# Design review: a nanobody against the N-terminal helix of ribosome-binding factor A

One glutamate does much of the work at this site. It sits midway along a helix near the start of the target chain, and in the starting design three binder side chains converge on it. The target is bacterial ribosome-binding factor A, a protein that helps the small ribosomal subunit mature. The binder is a nanobody, a single antibody domain that reaches its target mainly through three loops, CDR1, CDR2 and CDR3. Every structure and every binding outcome below was computed from models, and none has been tested at the bench.

Target sequence: MSARRAERVGEALREALAELLLREVKDPRVNSVTITSVRVTNDLGTAWVRFRCFGDNAAQERCLAGLRSAQRFLRGQLLRKLDLRRTPQLVFEIDHTLPEMERLSRALRDVTPED

Starting nanobody sequence: QVQLQESGGGLVMTGGSLRLSCAVSGRTDDTYAIAWFRQAPGKEREFVSGMNWIIGFTYSADSVKDRFTISRDKTKNTVYLQMNSLKPEDTAVYYCAARLGYKPISRYSVEAYDYWGQGTQVTVSS

Predicted structure:
């Protein structure tokens, strides 16, 4: 798969995952999640999903644990709902590029708009 | 650049079924998503159901998600809306719309879609 197509798949997966997290994940640790990026390998084997949750660093770690526990469910939903040649394994990572913004926005959540 | 042609509308009784088609032509490689919207007389155009064209992920308005199913035939570049258990409140002109690229705009909003078909009338009678 070309790098251009992998980039477009990543963009589309970000939207799909955001919808699934909003509608289907009931884990209380997964609270107000923003998916900041999805990068997909050219072979569709892996999708690296960067995210931030509302709250402090401890909340981020709890959210990461919740996302990992939901990984099989989320991948199963993607498998049923997508027509990709291969459904990638989801690898969740805390997005550390916004730690200063998280501190400044603690009283008011600053969330990237859903597409 | 992208042309959309709806078909399959008509008159149907309450509880009946209807399948709408949207033929997609032109530069289909640039298409990011296809969605159905509807507009009843005197009301604003509202989102019904959509599909991301890249990965096939579908999404529907809560009011129709149990009754309407969006699908596609990639060999014909055609998107379908299967409408079951139709109600009089489903009466509207149904539009097919295409979104060419990702935008930081809700996929439920008319503003996210760049090209529109002419519409097909669906009338549900008692």
């Amino acid at each position: 798969m070309s790098a251009r197509r992998a980039e477009r798949v990543g963009e589309a997966l970000r939207e799909a995952l955001a919808e699934l997290l909003l509608r289907e994940v009931k884990d209380p640790r997964v609270n107000s999640v923003t998916i900041t990026s999805v990068r997909v390998t050219n072979d569709l084997g892996t999708a690296w999903v960067r995210f931030r949750c509302f709250g402090d660093n401890a909340a981020q770690e709890r959210c990461l644990a919740g996302l990992r526990s939901a990984q099989r469910f989320l991948r199963g939903q993607l498998l049923r709902k997508l027509d990709l040649r291969r459904t990638p394994q989801l690898v969740f990572e805390i997005d550390h590029t916004l730690p200063e913004m998280e501190r400044l926005s603690r009283a008011l959540r600053d969330v990237t708009p859903e597409d | 650049q992208v042309q959309l042609q709806e078909s399959g509308g008509g008159l149907v009784m309450t509880g009946g079924s209807l399948r709408l088609s949207c033929a997609v032509s032109g530069r289909t490689d640039d298409t990011y998503a296809i969605a159905w919207f509807r507009q009843a007389p005197g009301k604003e155009r509202e989102f019904v159901s959509g599909m991301n064209w890249i990965i096939g992920f579908t999404y529907s308005a809560d009011s129709v998600k149990d009754r309407f199913t969006i699908s596609r035939d990639k060999t014909k570049n055609t998107v379908y809306l299967q409408m079951n258990s139709l109600k009089p409140e489903d009466t509207a002109v149904y539009y097919c719309a295409a979104r060419l690229g990702y935008k930081p705009i809700s996929r439920y909003s008319v503003e996210a879609y760049d090209y529109w078909g002419q519409g097909t009338q669906v009338t549900v009678s008692s």

Residues are numbered sequentially along each chain, not by an antibody scheme.

The glutamate is the target's E15. In the starting model, the binder's Y32 (CDR1) hydrogen-bonded to it, R99 (CDR3) formed a salt bridge with it, and Y102 (CDR3) packed against it while hydrogen-bonding to the target's R14. Around it the surface was mixed. The target's R8, V9, E11, A12, R14, E15, A16 and E19 lay along the helix, and its L82, D83 and L84 formed a neighboring loop. The binder's CDR2 covered the less polar part: I54 on R8 and V9, I55 on A12, L13, L82 and L84, and F57 on A16, E19, L20, K81 and L82. Each design below was compared with the baseline, meaning the best design up to that point.

1. The first design carried two edits, Y32L in CDR1 and I55V in CDR2. Y32 had hydrogen-bonded to E15 and to the backbone of E11 while packing on A12 and E15. I55 had sat among A12, L13, L82 and L84, with a backbone-to-backbone hydrogen bond to D83. Seemingly, the Y32L and I55V variant's predicted affinity for the target, compared with that of the baseline, was far lower, so the starting design remained the baseline. The model gave no dependable placement for either new side chain. Leucine cannot make the tyrosine's side-chain hydrogen bonds, which may explain part of the loss, but the two edits were not separated.

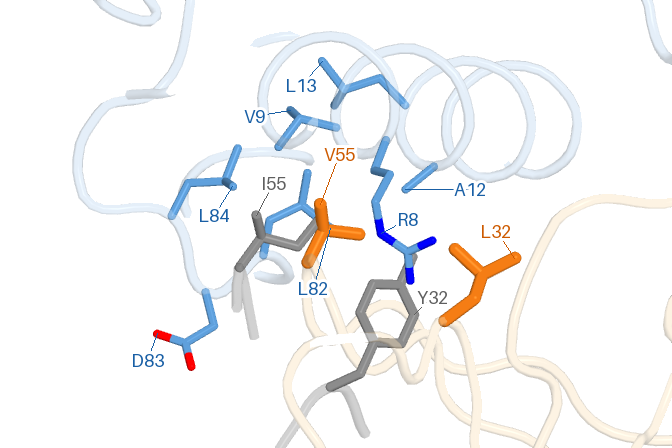
Close-up of Y32L and I55V, with the old side chains in gray, the new ones in orange and target residues including A12, L13, L82, D83 and L84 in blue. The close-ups each come from a single predicted structure, whose polar contacts are dashed; the discussion ignores those that don't recur across predictions.

2. The next design made a single edit in CDR3, G101E. G101 had no lasting contact with the target. Binding to the target was what the model examined for the G101E variant, and the predicted result was a gain over the baseline; G101E was carried forward. E101 came only lightly near R8. R107 of the binder gained a salt bridge with E15, while D29 lost its backbone hydrogen bond to R8 and F57 lost its packing on L20 and K81. A negative charge near the target's arginines is probably favorable, though contacts this light do not fully explain the gain.

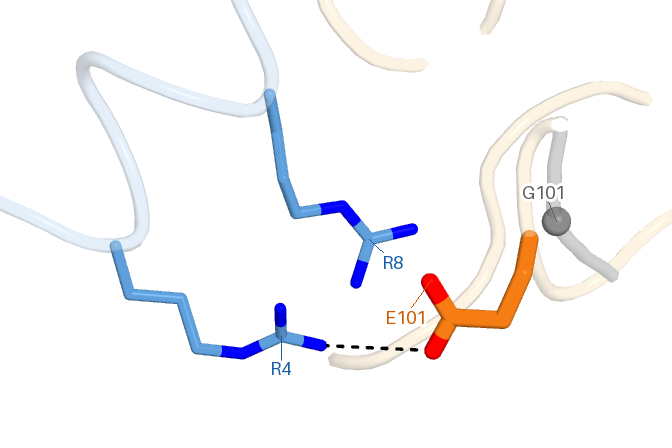
Close-up of G101E near the target's R4 and R8.

3. This design made the edit Y102V in CDR3. In the baseline, Y102 packed on E11 and E15 and hydrogen-bonded to R14. It seems that the Y102V variant would bind the target about as strongly as the baseline, by the model's estimate, and the baseline was kept. V102 still packed on E11 but lost the contacts with E15 and R14, and I55 no longer reached V9. The tyrosine's polar contact was probably worth little here, since a small nonpolar side chain did about as well.

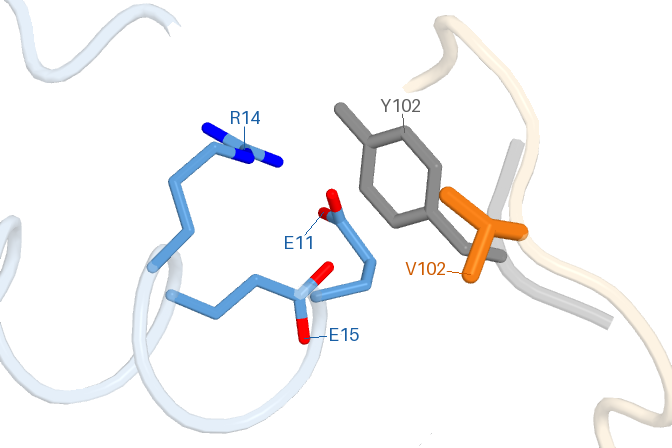
Close-up of Y102V beside the target's E11, R14 and E15.

4. The same position was changed again, this time as Y102T, so the tyrosine's packing on E11 and E15 and its hydrogen bond to R14 were again at stake. Seemingly, the Y102T variant's predicted affinity for the target, compared with that of the baseline, was about the same. The baseline did not change. T102 kept contact with E11 only, and R107 lost its salt bridge with E15. That the estimate held despite both losses suggests that neither contact was decisive alone.

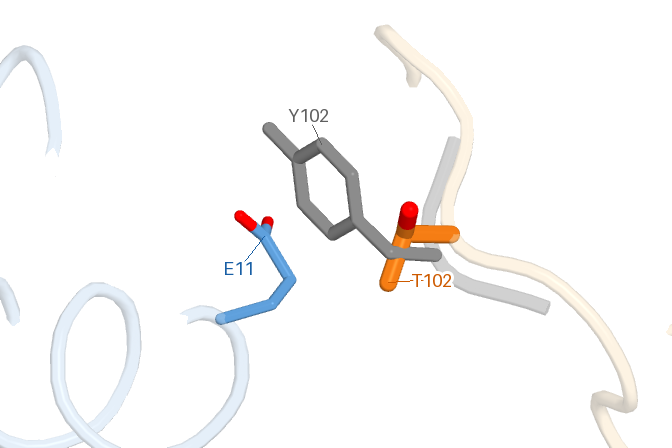
Close-up of Y102T beside the target's E11, with the old binder laid onto the new pose.

5. Two edits came together here, Y32Q in CDR1 and L100Y in CDR3. Y32 had hydrogen-bonded to E15 and to the backbone of E11 and A12, and had packed on A12 and E15. L100 had offered a backbone hydrogen bond to R8. Binding to the target was again the question for the Y32Q and L100Y variant, and the predicted result was a large loss relative to the baseline, which stood. Q32 made only slight contact with R8, E11 and E15, Y100 made no steady contact, and R107 lost its salt bridge with E15. D29 regained its bond to R8 and F57 its packing on L20 and K81, without rescuing the estimate. Glutamine is polar but lacks an aromatic ring, which may matter at position 32, though L100Y could share the blame.

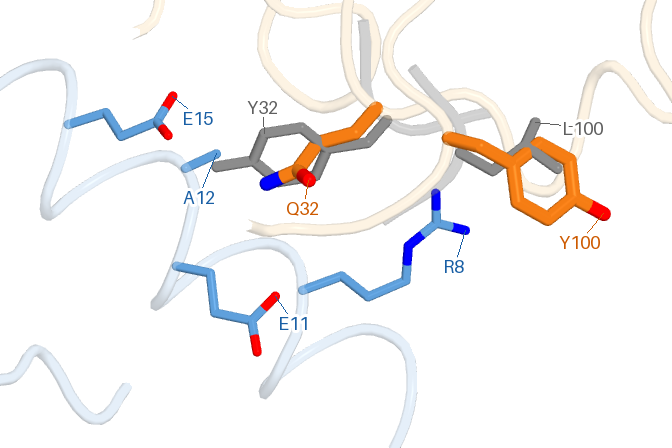
Close-up of Y32Q and L100Y beside the target's R8, E11, A12 and E15.

6. This design paired D30W in CDR1 with I55M in CDR2. D30 had made a backbone hydrogen bond to R8. I55 had packed on V9, A12, L13, L82 and L84 and held its backbone pairing with D83. It seems that the D30W and I55M variant would bind the target far less strongly than the baseline, as predicted, and neither edit was kept. The model could not place either new residue with confidence, so the contacts do not explain the drop. One possible factor is that D30W removed a negative charge close to the target's R8, but the pair leaves the cause open.

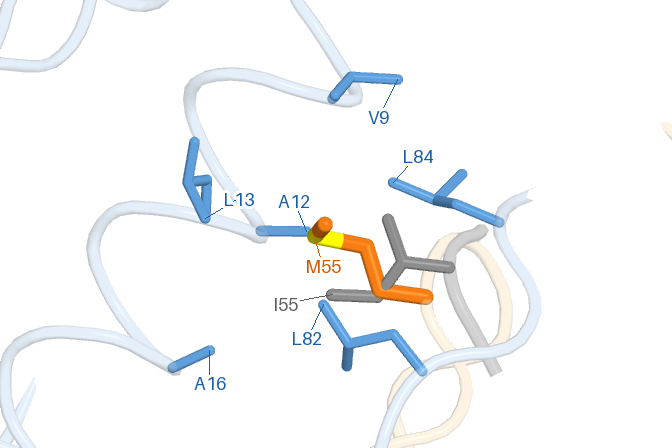
Close-up of I55M among the target's V9, A12, L13, A16, L82 and L84.

7. Position 102 was edited once more, as Y102R. The residue being replaced packed on E11 and E15 and hydrogen-bonded to R14. Seemingly, the Y102R variant's predicted affinity for the target, compared with that of the baseline, was lower, and the baseline stayed in place. R102 sat close to the target's R14, positive charge facing positive charge. That repulsion is the likely reason, even though a separate like-charge approach, between the binder's K65 and the target's R23, disappeared.

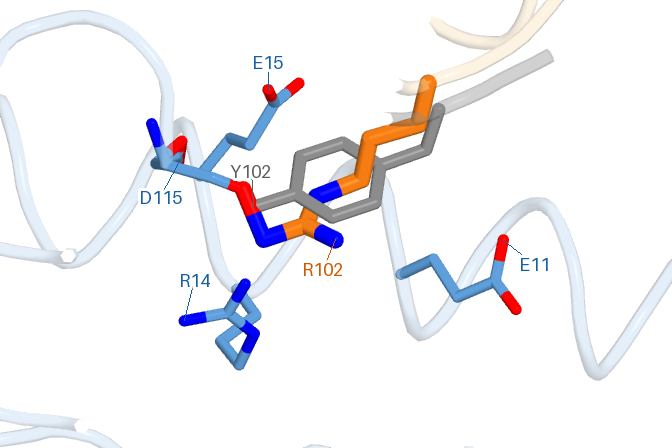
Close-up of Y102R beside the target's E11, R14 and E15.

8. The edit here was N52D in CDR2. N52 had brushed against A12 and E15 without a firm contact. Binding to the target was examined for the N52D variant, and the predicted result was a large loss relative to the baseline, which was unchanged. D52 made only a light contact with A12. Y32 lost its hydrogen bond to E15 and L100 its backbone bond to R8, while D29 regained a bond to R8 and F57 its packing on L20 and K81. Asparagine and aspartate are nearly the same size, so the added negative charge near the target's E15 is the likely problem.

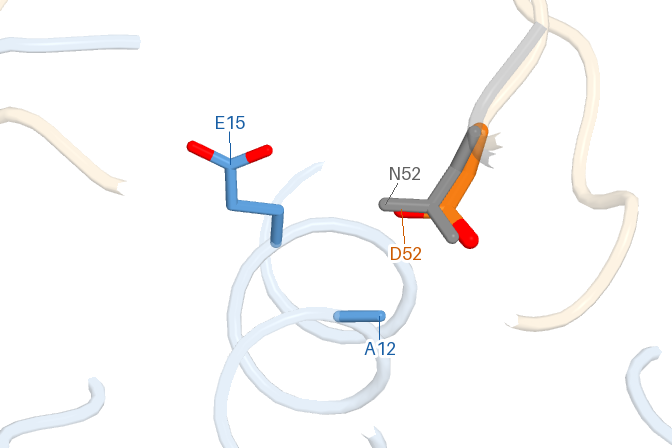
Close-up of N52D beside the target's A12 and E15.

9. Two CDR2 edits arrived together, N52L and I54L. N52 had only grazed A12 and E15, while I54 had packed on R8 and V9. It seems that the N52L and I54L variant would bind the target more strongly than the baseline, according to the model, and both edits joined G101E in the new baseline. L52 now packed on A12 and E15, and L54 packed on R8. F57 regained K81, while I55 lost V9. A nonpolar side chain at position 52 probably suits the neighboring alanine better than a polar one, but the contribution of each edit remains unknown.

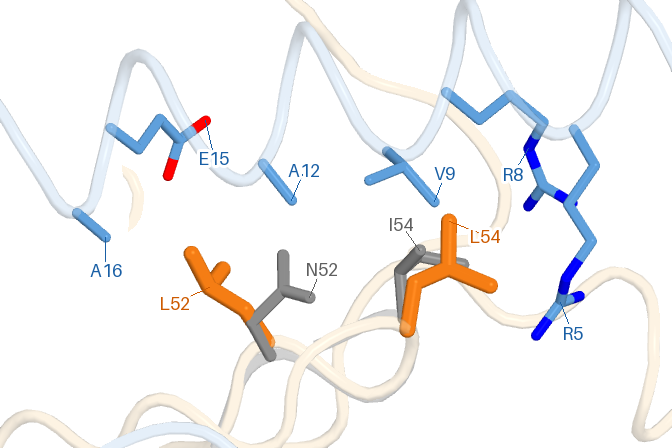
Close-up of N52L and I54L, with target residues including R8, V9, A12 and E15.

10. This design combined L52Y in CDR2 with Y102K in CDR3. L52 had packed on A12 and E15. Y102 had packed on E11, R14 and E15 and hydrogen-bonded to R14. Seemingly, the L52Y and Y102K variant's predicted affinity for the target, compared with that of the baseline, was lower, so neither edit was adopted. Y52 held the same two neighbors as the leucine. K102 gained a salt bridge with E15 but sat near the like charge of R14, and both Y32 and R107 lost their contacts with E15. Repulsion from R14 may have contributed, but the two edits cannot be told apart.

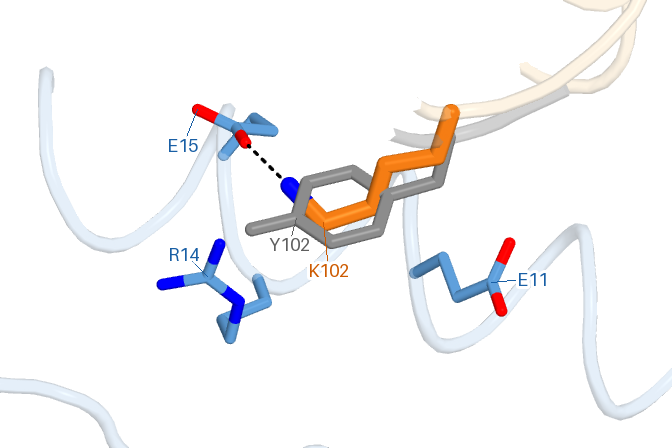
Close-up of Y102K beside the target's E11, R14 and E15.

11. A single edit followed in CDR2, G56I. G56 had made a backbone hydrogen bond to D83 in the target's loop. Binding to the target was what the model weighed for the G56I variant, and the predicted result was a large loss relative to the baseline, which was retained. The new residue had no trustworthy position in the model. Glycine has no side chain, so isoleucine's bulk may simply have been hard to accommodate there.

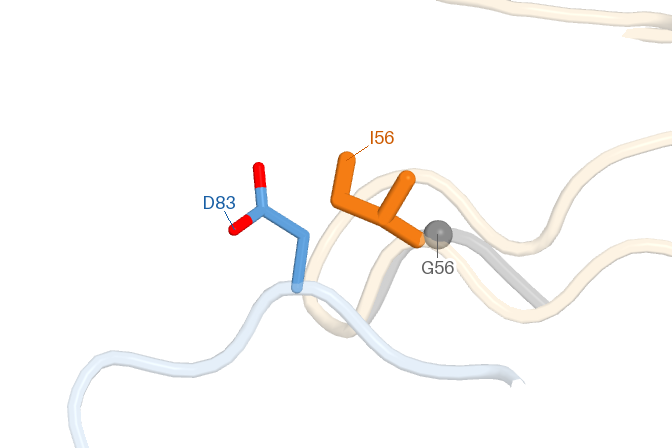
Close-up of G56I beside the target's D83.

12. The next edit was Y102H in CDR3. Y102 had packed on E11, R14 and E15 and hydrogen-bonded to R14. It seems that the Y102H variant would bind the target about as strongly as the baseline, in the model's estimate, and the tyrosine stayed. H102 packed on E11 and hydrogen-bonded to both R14 and E15. Histidine is also aromatic and polar, so it could plausibly stand in for tyrosine.

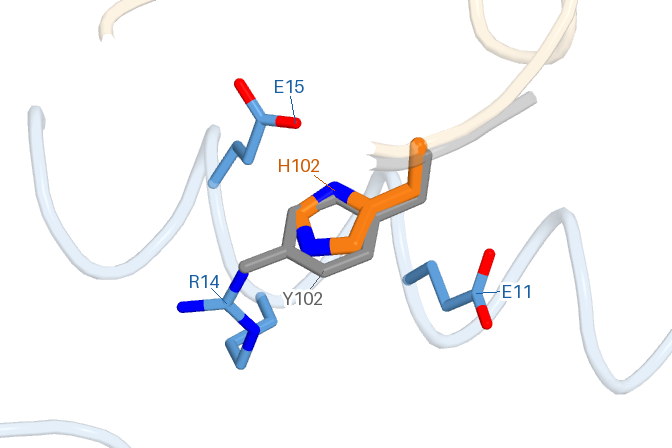
Close-up of Y102H beside the target's E11, R14 and E15.

13. This design changed one large aromatic residue of CDR2 for another, F57W. F57 had packed on A16, E19, K81 and L82. Seemingly, the F57W variant's predicted affinity for the target, compared with that of the baseline, was higher, and F57W was added to the baseline. W57 kept all four neighbors, reached L20 as well, and hydrogen-bonded to E19. The binder's D62 lost its salt bridge with R23. Tryptophan is larger than phenylalanine and has a polar group that phenylalanine lacks, which probably accounts for the gain.

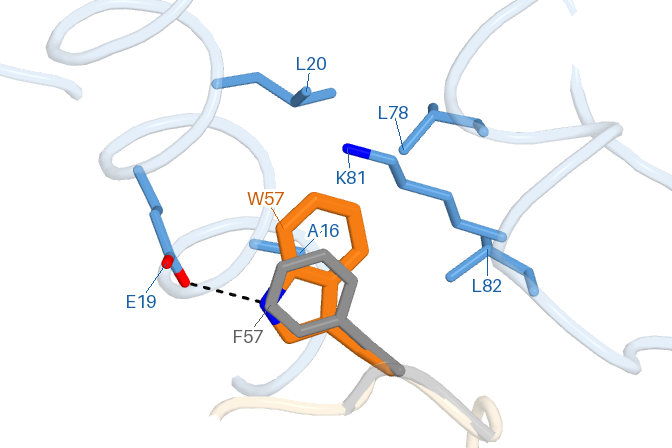
Close-up of F57W among the target's A16, E19, L20, L78, K81 and L82.

14. Two CDR2 edits were made together, L52F and G56Y. L52 had packed on A12 and E15, and G56 had lightly touched K81 and D83. Binding to the target was examined for the L52F and G56Y variant, and the predicted result was a large loss relative to the baseline, which was left alone. F52 reached A16 in addition to A12 and E15, and Y56 packed on L82 and D83. W57 picked up L78 but lost both its packing on E19 and its hydrogen bond there. The added bulk may have disturbed W57, though which edit was responsible is unclear.

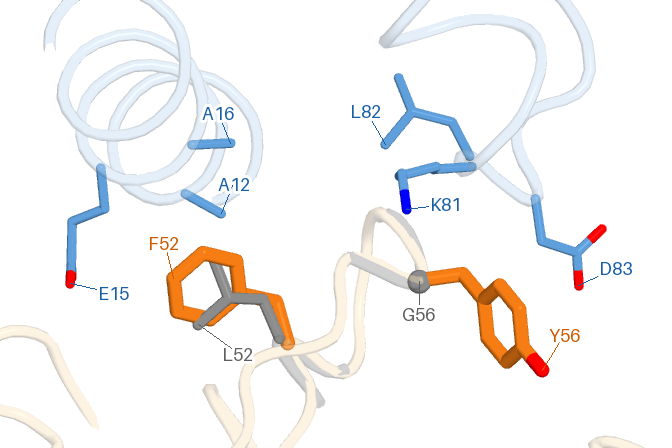
Close-up of L52F and G56Y, with target residues including A12, E15, A16, L82 and D83.

15. The edit here was V110A, late in CDR3. V110 had no steady contact with the target. It seems that the V110A variant would bind the target about as strongly as the baseline, as computed, and the valine was kept. A110 had no steady contact either. Trimming a side chain that does not meet the target would be expected to change little.

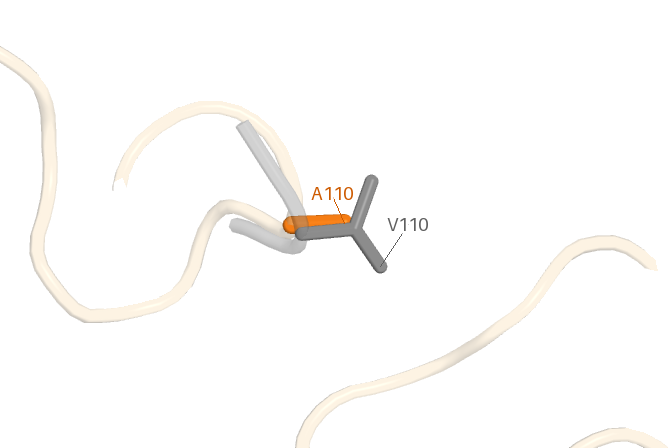
Close-up of V110A, with no target residue near enough to be drawn.

The best design overall carried G101E, N52L, I54L and F57W, and its predicted binding was far better than that of the starting nanobody.

Final nanobody sequence: QVQLQESGGGLVMTGGSLRLSCAVSGRTDDTYAIAWFRQAPGKEREFVSGMLWLIGWTYSADSVKDRFTISRDKTKNTVYLQMNSLKPEDTAVYYCAARLEYKPISRYSVEAYDYWGQGTQVTVSS

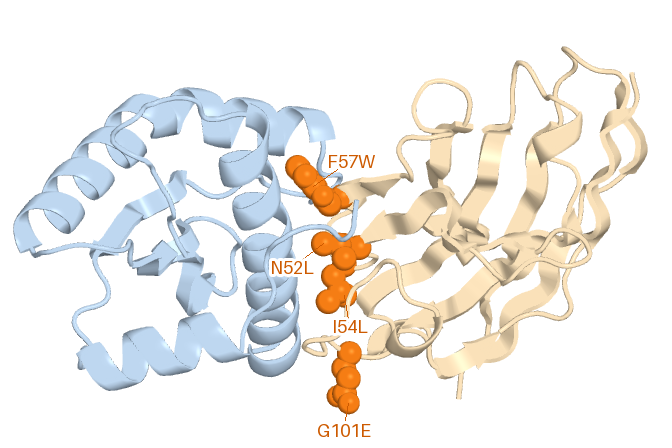
The whole final complex, with the target in pale blue, the binder in pale orange and the side chains that differ from the start as orange spheres.

For this target, the predictions favor a binder that works the helix from R8 to E19 and the loop around D83 together. Position 57 is the clearest lesson: a large aromatic side chain belongs there, and tryptophan, tested alone, was favored over phenylalanine, with contacts from A16 to L82 and a hydrogen bond to E19. Position 52 faces A12 and E15. A negative charge there was strongly disfavored, and leucine looked suitable, though it arrived together with I54L. Larger aromatic residues at 52 appeared only in losing pairs, so their own effect is unknown.

Position 56 is best left as glycine: isoleucine alone was predicted to be very costly, and tyrosine fared badly alongside L52F. Y32, with its hydrogen bonds to E15 and the helix backbone, and I55, nestled among A12, L13, L82 and L84, also look worth keeping. That advice is more tentative, because they were changed only in pairs. At 101, glutamate was favored over glycine, perhaps because of the arginines nearby.

Position 102 is more forgiving. Valine, threonine and histidine all matched tyrosine, but arginine near R14 was disfavored, and lysine did no better in its pair, so positive charge is best avoided there. Finally, a single salt bridge is a poor guide to the outcome: the one between R107 and E15 vanished in the Y102T design with little predicted effect. The predictions reward broad, well-matched contact over any one charged pair.